# Swapping side chains on a minibinder for a pyocin immunity protein

Target, a Pseudomonas pyocin immunity protein: MNQSIIDSWIERLGHPHASLVTLGHLQDIPLEVVFMGQESETATPQPGLELEFSTEPLILKCVHVNVIRTIPQDQPYQGTLPDRLQGLTTRKEVTEKFGLSPMSQPPLRMPTPLGDTGGWDVFAWENSNNVPTFVMFQYNTDLQVCDLAFFTEGI

Starting binder, 85 residues: LSEIQEEAIRKLQSIMGVKEKKFFKFLIEESKKEGKKKGKKPKSELQVIAEMVKEMYDQFDEEDKKLFEKFEKEVKEEEEEEEKR

The predicted pose of the binder on its target:
């Protein structure tokens, strides 16, 4: 098994929302604005999986995967992760496999109910579609990987 | 948005990961639900950000603290000006 649904969405980074809907990859449901000043909109095709689109044009720029419940409303993704991520549950294991991150953030405390977080690491990700791609490993306070994001820059 | 507001938002975006940004969306939605129950206008996105920054304040370096203090002041002043109408 060499492709998960996550891998399928990673290959779709850089694709227009309209194309994804027309080809049947995504239902045409209303998108939601994510964060002021970022100009992006999101869709949730299944629990634990969120797709983020740039605005004008609507281009898939981030695939977010919730791995561990960190707030009560989280519904962790239950499917298969990409092969390269199998067995990686802690920051130590991530660092052992990928090396030191060229771009990271130390632990940050957020308001309740999210609370304390464990920071994040970003690495380059080789994407078969030739779009420059990165992976973010986001950690909880125990330095376990709680969220993953696959994204492209410049969109 | 003012220059201060844009700068503050960019700083937050630079330190927030995907979970933190998704959490902000959750805070906005909770503010809307609270407003509907009380029959009041929900907090603006700037007001939600200002409250979040206030709770996170002690984590910032001195330069960022000054930036966020100016941001919070502007948001409060804008809120007070609207209440005078």
């Amino acid at each position: 098994m060499n492709q998960s649904i996550i891998d399928s969405w990673i290959e779709r980074l850089g694709h227009p929302h309209a194309s994804l809907v027309t080809l049947g990859h995504l239902q045409d449901i209303p998108l939601e604005v994510v964060f002021m000043g970022q100009e992006s909109e999101t869709a949730t095709p299944q629990p634990g999986l969120e797709l983020e689109f740039s605005t004008e044009p609507l281009i898939l720029k981030c695939v977010h995967v919730n791995v561990i419940r960190t707030i009560p409303q989280d519904q962790p993704y239950q499917g298969t992760l990409p092969d390269r991520l199998q067995g990686l549950t802690t920051r130590k294991e991530v660092t052992e496999k990928f090396g030191l991150s060229p771009m990271s953030q130390p632990p940050l405390r957020m308001p309740t109910p999210l609370g304390d977080t464990g920071g994040w690491d970003v690495f380059a990700w080789e994407n078969s579609n030739n779009v420059p791609t990165f992976v973010m490993f986001q950690y909880n306070t125990d330095l376990q990987v709680c969220d993953l994001a696959f994204f492209t820059e410049g969109i | 948005l003012s220059e201060i507001q844009e700068e503050a938002i960019r700083k937050l975006q630079s330190i927030m990961g995907v979970k933190e940004k998704k959490f902000f969306k959750f805070l906005i939605e909770e503010s809307k639900k609270e407003g509907k129950k009380k029959g009041k206008k929900p907090k603006s996105e700037l007001q939600v950000i200002a409250e979040m920054v206030k709770e996170m304040y002690d984590q910032f370096d001195e330069e960022d603290k000054k930036l966020f203090e100016k941001f919070e002041k502007e948001v409060k002043e804008e809120e007070e000006e609207e209440e005078k109408r």

The site combines strands with surrounding loops. The binder's first three helices meet hydrophobic patches at the target's F35–M36 and L108–L114, and acidic residues including E32, E50, D74 and D147.

Nothing here was measured in a lab: every structure and every outcome is a computer prediction. Each candidate is compared with the parent sequence, the best design up to that point. Swaps always name binder residues.

## 1. F24Y and F26Y

Q: What happens when F24Y and F26Y add hydroxyls to two rings in helix 2?

A: Predicted affinity holds steady, and the parent sequence stays. Y24 keeps the target's F35 and adds V34, while Y26 keeps the target's Q73 and P113 and adds P72. Tyrosine preserves the aromatic ring, which may explain why the pair is tolerated.

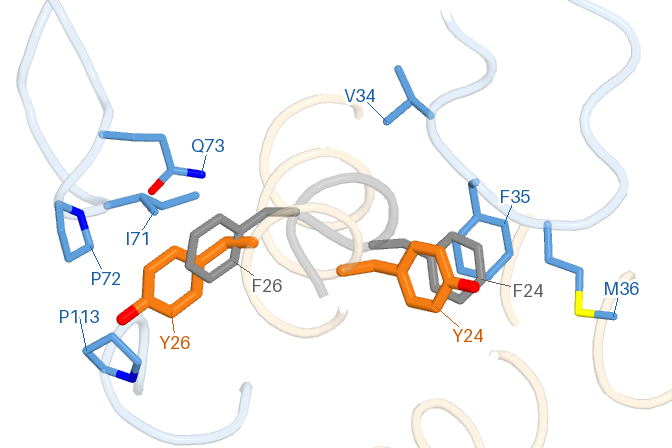
F24Y and F26Y near the target's V34, F35, P72, Q73 and P113, with old side chains gray, new ones orange and target residues blue. Dashes in these pictures mark polar contacts in a single prediction; the description keeps to bonds found in a majority of the models.

## 2. G17S and K21R

Q: How does G17S, in the loop after helix 1, fare with K21R in helix 2?

A: The candidate scores below the parent sequence and is dropped. Both positions previously only grazed the target. S17 now hydrogen-bonds to the target's Q138, and R21 rests on its F35. However, binder E20 loses its own bond to Q138, so serine may simply displace an existing partner.

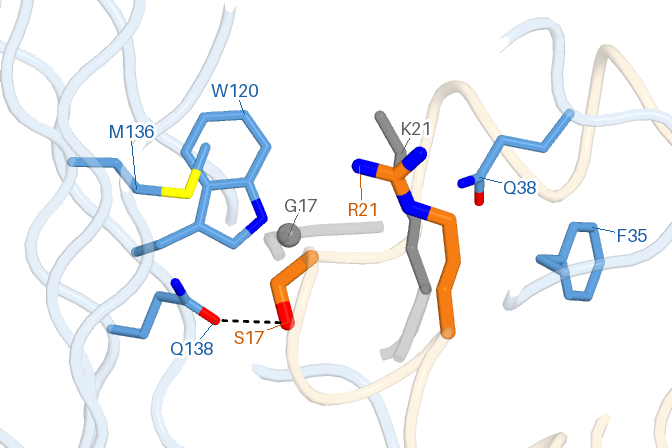
G17S and K21R with the target's F35, Q38, W120, M136 and Q138.

## 3. K19M and E45L

Q: What if K19M in helix 2 and E45L in helix 3 remove two charges?

A: Predicted affinity is about the same, so neither swap is kept. K19 formed salt bridges with the target's D74 and D147. M19 gives these up and lies against T70, M110, L114 and Q138, perhaps compensating through hydrophobic packing. L45 touches the target's M36, as E45 did.

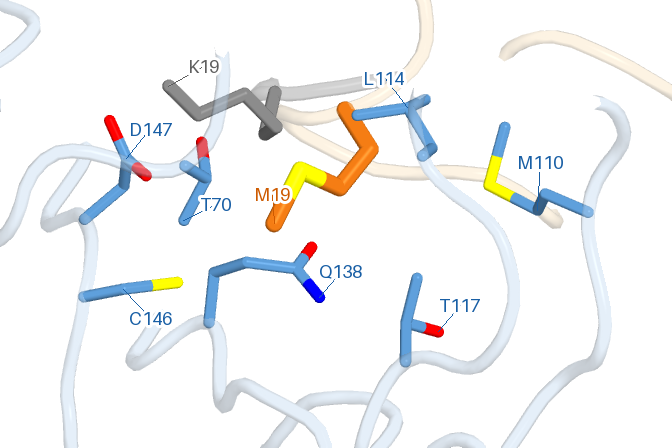
K19M among the target's T70, M110, L114, Q138 and D147.

## 4. M16A

Q: What does M16A do in helix 1?

A: It scores level with the parent sequence, which stays. M16 leaned on the target's F35, whereas the short A16 merely brushes W120. Binder I49 picks up F35, possibly covering the loss.

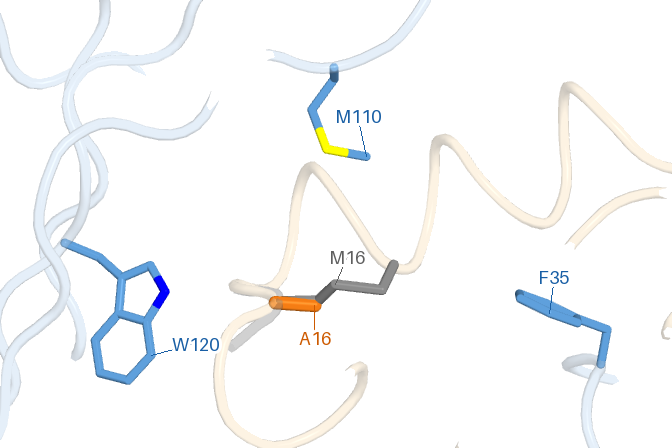
M16A with the target's F35, M110 and W120.

## 5. K22E

Q: What follows when K22E reverses a charge in helix 2?

A: Predicted affinity rises, and K22E enters the parent sequence. K22 lay against the target's E50 and H64. E22 keeps H64 but sits near the acidic D74 and D147, which would ordinarily repel it, so local contacts do not explain the gain. Elsewhere, binder I9 gains the target's G37, and Q13 bonds to the backbone of its M36.

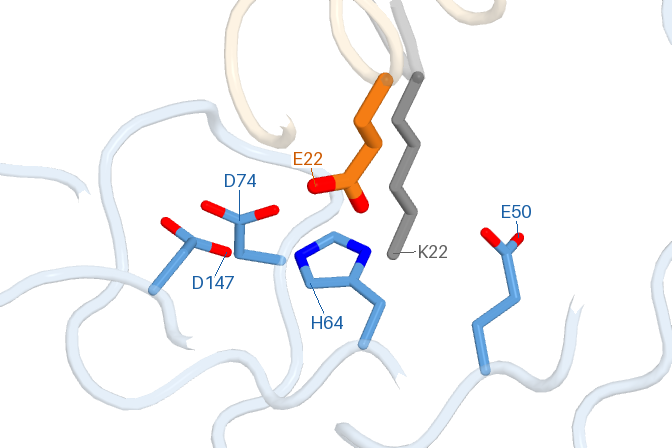
K22E with the target's E50, H64, D74 and D147.

## 6. F23L and E45A

Q: How do the smaller side chains of F23L in helix 2 and E45A in helix 3 fare?

A: They score above the parent sequence, and both are carried forward. F23 spread across the target's I71 and M110–L114, while L23 concentrates on P111 and L114. A45 largely gives up the contact E45 had with the target's F35. Binder M16 gains the target's M110 and a backbone bond to Q138. Less bulk may let the helices settle better, though neither swap can be credited alone.

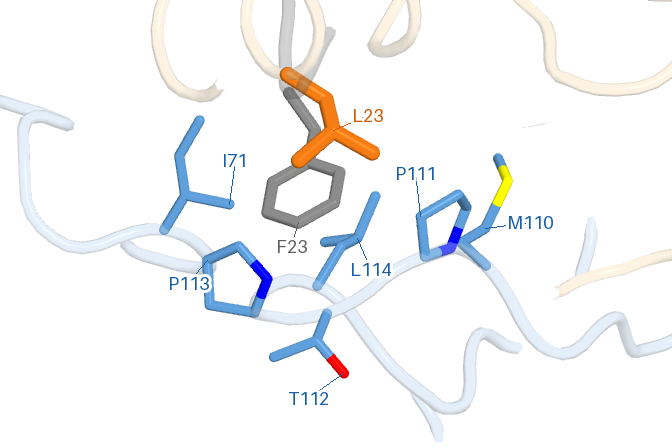
F23L beside the target's I71 and M110–L114.

## 7. E22K and M56F

Q: What comes of restoring lysine with E22K, alongside M56F in helix 3?

A: Predicted affinity falls, and the pair is discarded. K22 makes a salt bridge with the target's D74 but lacks E22's backbone bond to Q73. F56 retains the target's M110 and P111 but loses L108, which flexible methionine reached. The result agrees with the earlier preference for E22, although F56 may contribute.

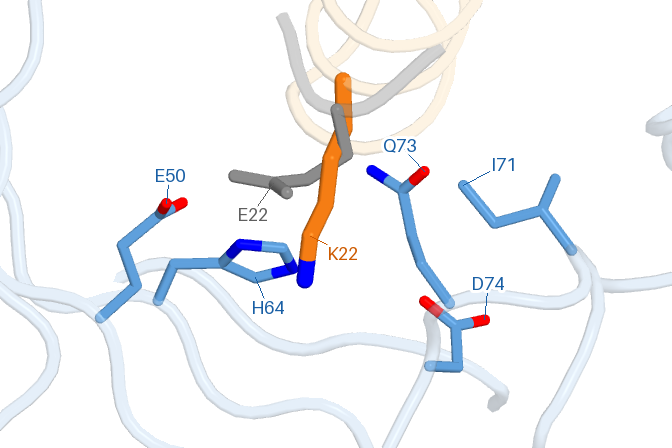
E22K with the target's E50, H64, Q73 and D74.

## 8. I15L and E22D

Q: What do the conservative swaps I15L in helix 1 and E22D in helix 2 do?

A: Predicted affinity falls sharply, so the parent sequence stands. L15 keeps a backbone bond to the target's W120 but loses the packing I15 had with L108. The shorter D22 loses the backbone bond to the target's Q73 and scarcely reaches L114. The whole binder shifts, suggesting that shape matters at one or both positions even when chemistry is conserved.

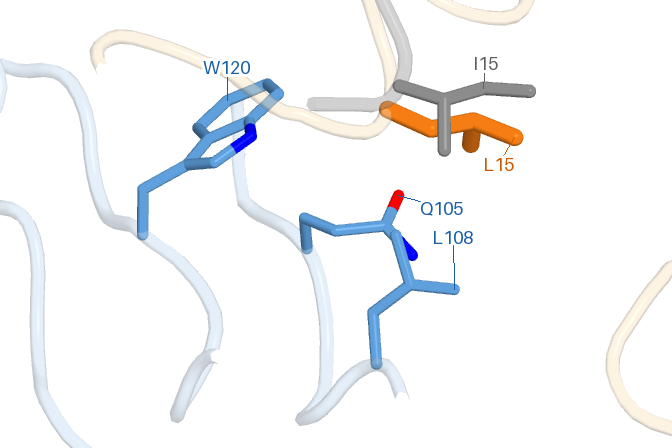
I15L with the target's Q105, L108 and W120.

## 9. M16A and F26Y

Q: How do M16A and F26Y behave together on the current parent sequence?

A: The candidate scores above it, and both swaps are adopted. A16 still touches the target's M110, though the backbone bond to Q138 goes. Y26 covers the target's P72, Q73 and P113, just as F26 did. These contacts do not explain the gain. Both swaps appeared in neutral candidates earlier, so their pairing or the changed background may matter.

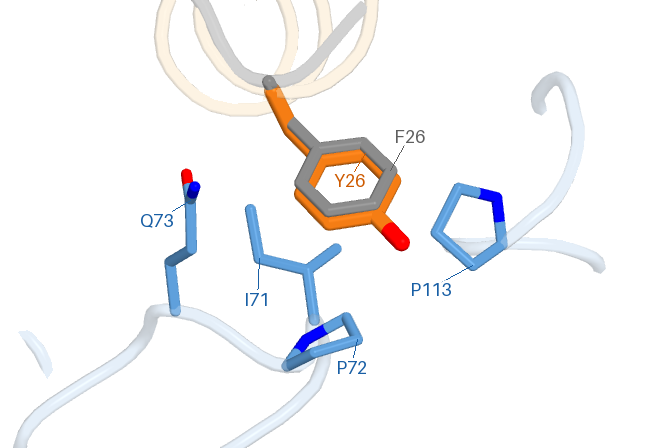
F26Y beside the target's I71, P72, Q73 and P113.

## 10. L23F and E29K

Q: What is the effect of L23F with E29K, both in helix 2?

A: The pair scores far below the parent sequence and is set aside. F23 adds the target's I71 and T112 to leucine's contacts, and K29 bridges to the target's E32, where E29 had no lasting partner. Yet binder A16 loses the target's M110, and E20 loses M36. The larger ring may disturb how its neighbours sit, but the two swaps are not separated here.

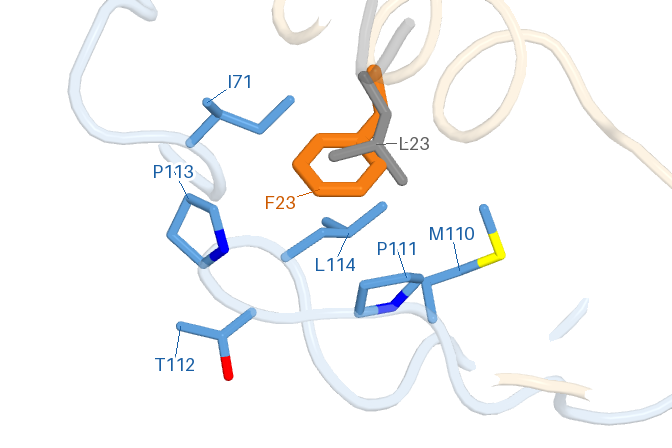
L23F against the target's I71 and M110–L114.

## 11. K25R and L27Y

Q: How does helix 2 respond to K25R and L27Y?

A: Predicted affinity falls, and neither swap is retained. R25 keeps lysine's salt bridge with the target's E50 and adds E32 and T42, but gives up packing on V34. L27 hardly met the target, whereas Y27 presses against P111 and T112 and bonds to the T112 backbone. Binder I49 also loses the target's M36. The added polar bonds may not repay the lost hydrophobic contacts.

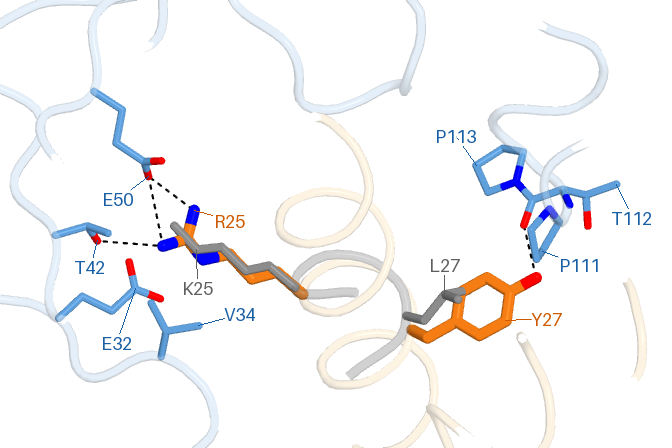
K25R and L27Y with the target's E32, V34, T42, E50, P111 and T112.

## 12. Q13N and E20G

Q: What happens with Q13N in helix 1 and E20G in helix 2?

A: Predicted affinity rises, and this becomes the parent sequence. N13 loses glutamine's bond to the backbone of the target's M36. G20 barely meets the target's M36 and M110, where E20 had rested. Removing a charge from between two methionines could spare the cost of stripping away its water, but the share of each swap is unknown.

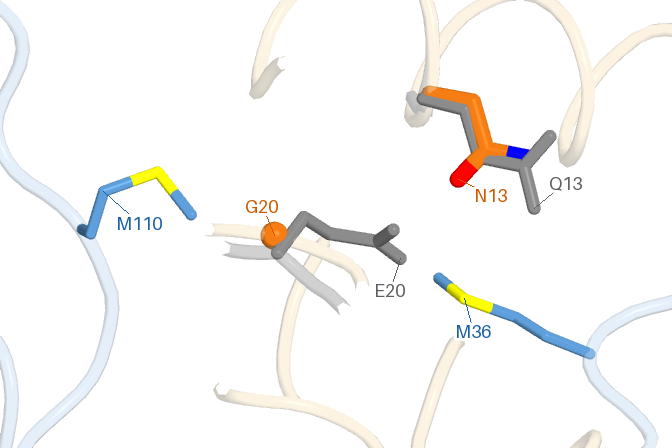
Q13N and E20G with the target's M36 and M110.

## 13. S14Q and I28V

Q: What do S14Q in helix 1 and I28V in helix 2 change?

A: The candidate scores about even, leaving the parent sequence in place. Position 14 only skims the target's W120 with either side chain, and position 28 has no persistent target contact. Both appear peripheral.

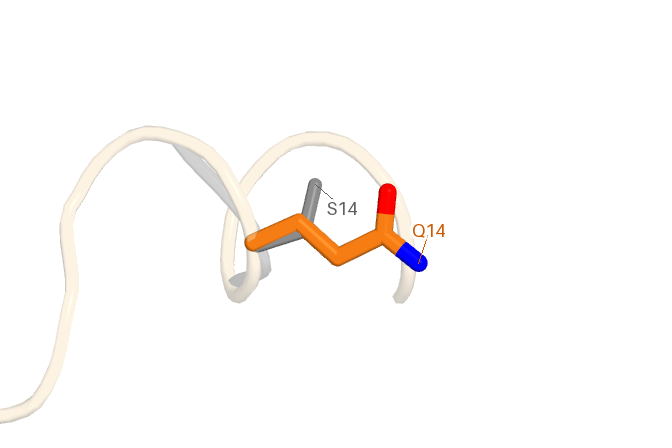
S14Q, with no target residue close enough to be drawn.

## 14. L27N and K76E

Q: How does L27N in helix 2 fare with K76E in helix 4?

A: Predicted affinity falls steeply, and both are rejected. N27 bonds to the backbone of the target's T112, which L27 only grazed. Position 76 has no stable target contact before or after. Binder F24 loses the target's V34 and F35, so the harm may be indirect, perhaps through altered packing within the binder.

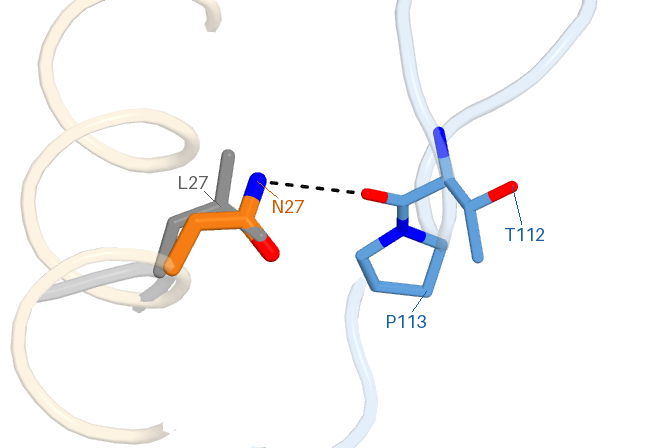
L27N with the target's T112 and P113.

## 15. S14Q

Q: What does S14Q do alone?

A: Predicted affinity is essentially unchanged, and the parent sequence keeps S14. Despite its length, glutamine does no more than serine to engage the target's W120.

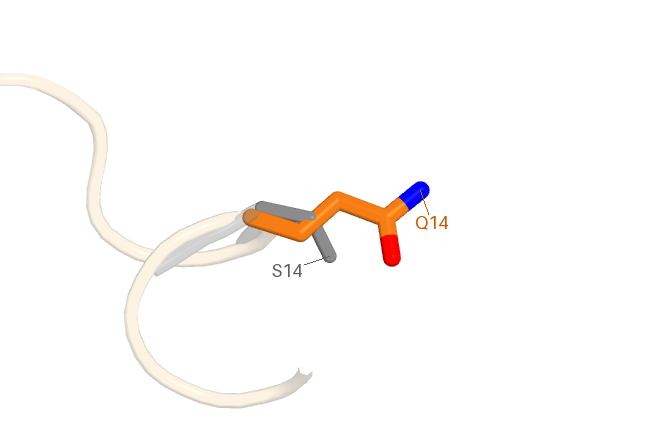
S14Q, shown without target residues because none lies near enough.

## 16. S14Q and E29K

Q: What if S14Q is combined with E29K?

A: The pair scores on a par with the parent sequence and is not adopted. Q14 remains at the fringe of the target's W120. K29 turns a like-charge approach to the target's E32 into a salt bridge, perhaps too exposed to water to count for much.

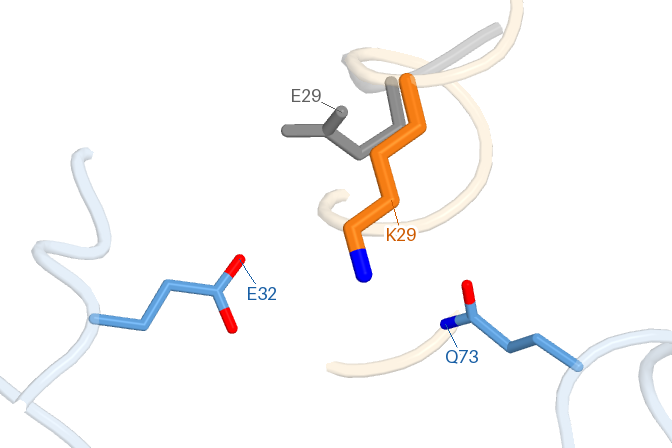
E29K with the target's E32 and Q73.

## 17. E29K

Q: What does E29K do alone?

A: Predicted affinity stays level, so E29 remains. The salt bridge to the target's E32 forms again without benefit. This points to L23F as the likelier cause of the drop in candidate 10, although that parent sequence was different.

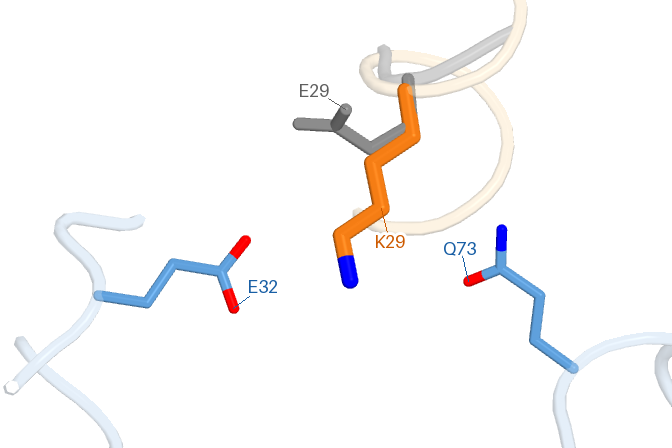
E29K beside the target's E32 and Q73.

## The resulting design

Candidate 12 is the best overall, carrying Q13N, M16A, E20G, K22E, F23L, F26Y and E45A. It scores far above the starting binder, and its interface is predicted with confidence.

Final sequence: LSEIQEEAIRKLNSIAGVKGKELFKYLIEESKKEGKKKGKKPKSALQVIAEMVKEMYDQFDEEDKKLFEKFEKEVKEEEEEEEKR

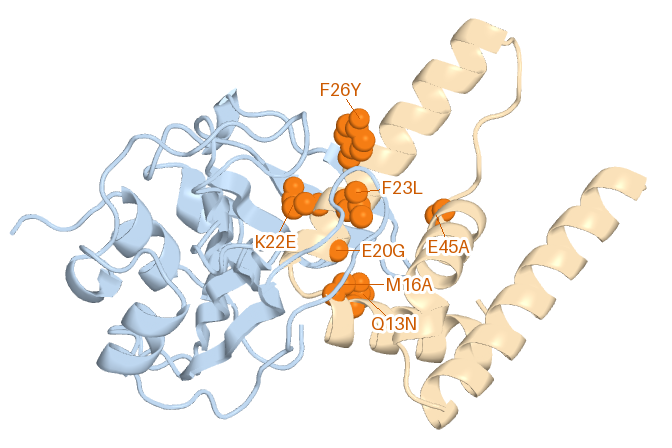
The final complex, with the target pale blue, the binder pale orange and side chains that differ from the start as orange spheres.

## What this target wants

The predictions favor hydrophobic side chains on both patches. Binder I9, L12, F24 and I49 gather around the target's M36, while I15, A16, L23, M52 and M56 line its L108–L114 loop. Between the patches, binder V18 rests on the target's H64, M136 and A149. An aromatic ring at position 26 covers the target's I71–Q73 and P113.

Among charged residues, binder K19 pairs with the target's D74 and D147, K21 with E52, K25 with E50, and D58 with R109. Not every bridge appears essential, since a candidate with M19 held level. At position 22, the predictions favor glutamate over lysine despite the acidic surroundings.

They also lean toward less bulk: leucine at 23, alanine at 16 and 45, asparagine at 13 and glycine at 20, although these all arrived in pairs. With the same caveat, they argue against restoring F23, replacing L27, and the pairs I15L with E22D, G17S with K21R, and E22K with M56F. Positions 14, 28 and 29 offered no gain with the residues tried. Avoid choosing a swap just because it adds a hydrogen bond or salt bridge, as several candidates that did so had lower predicted affinity.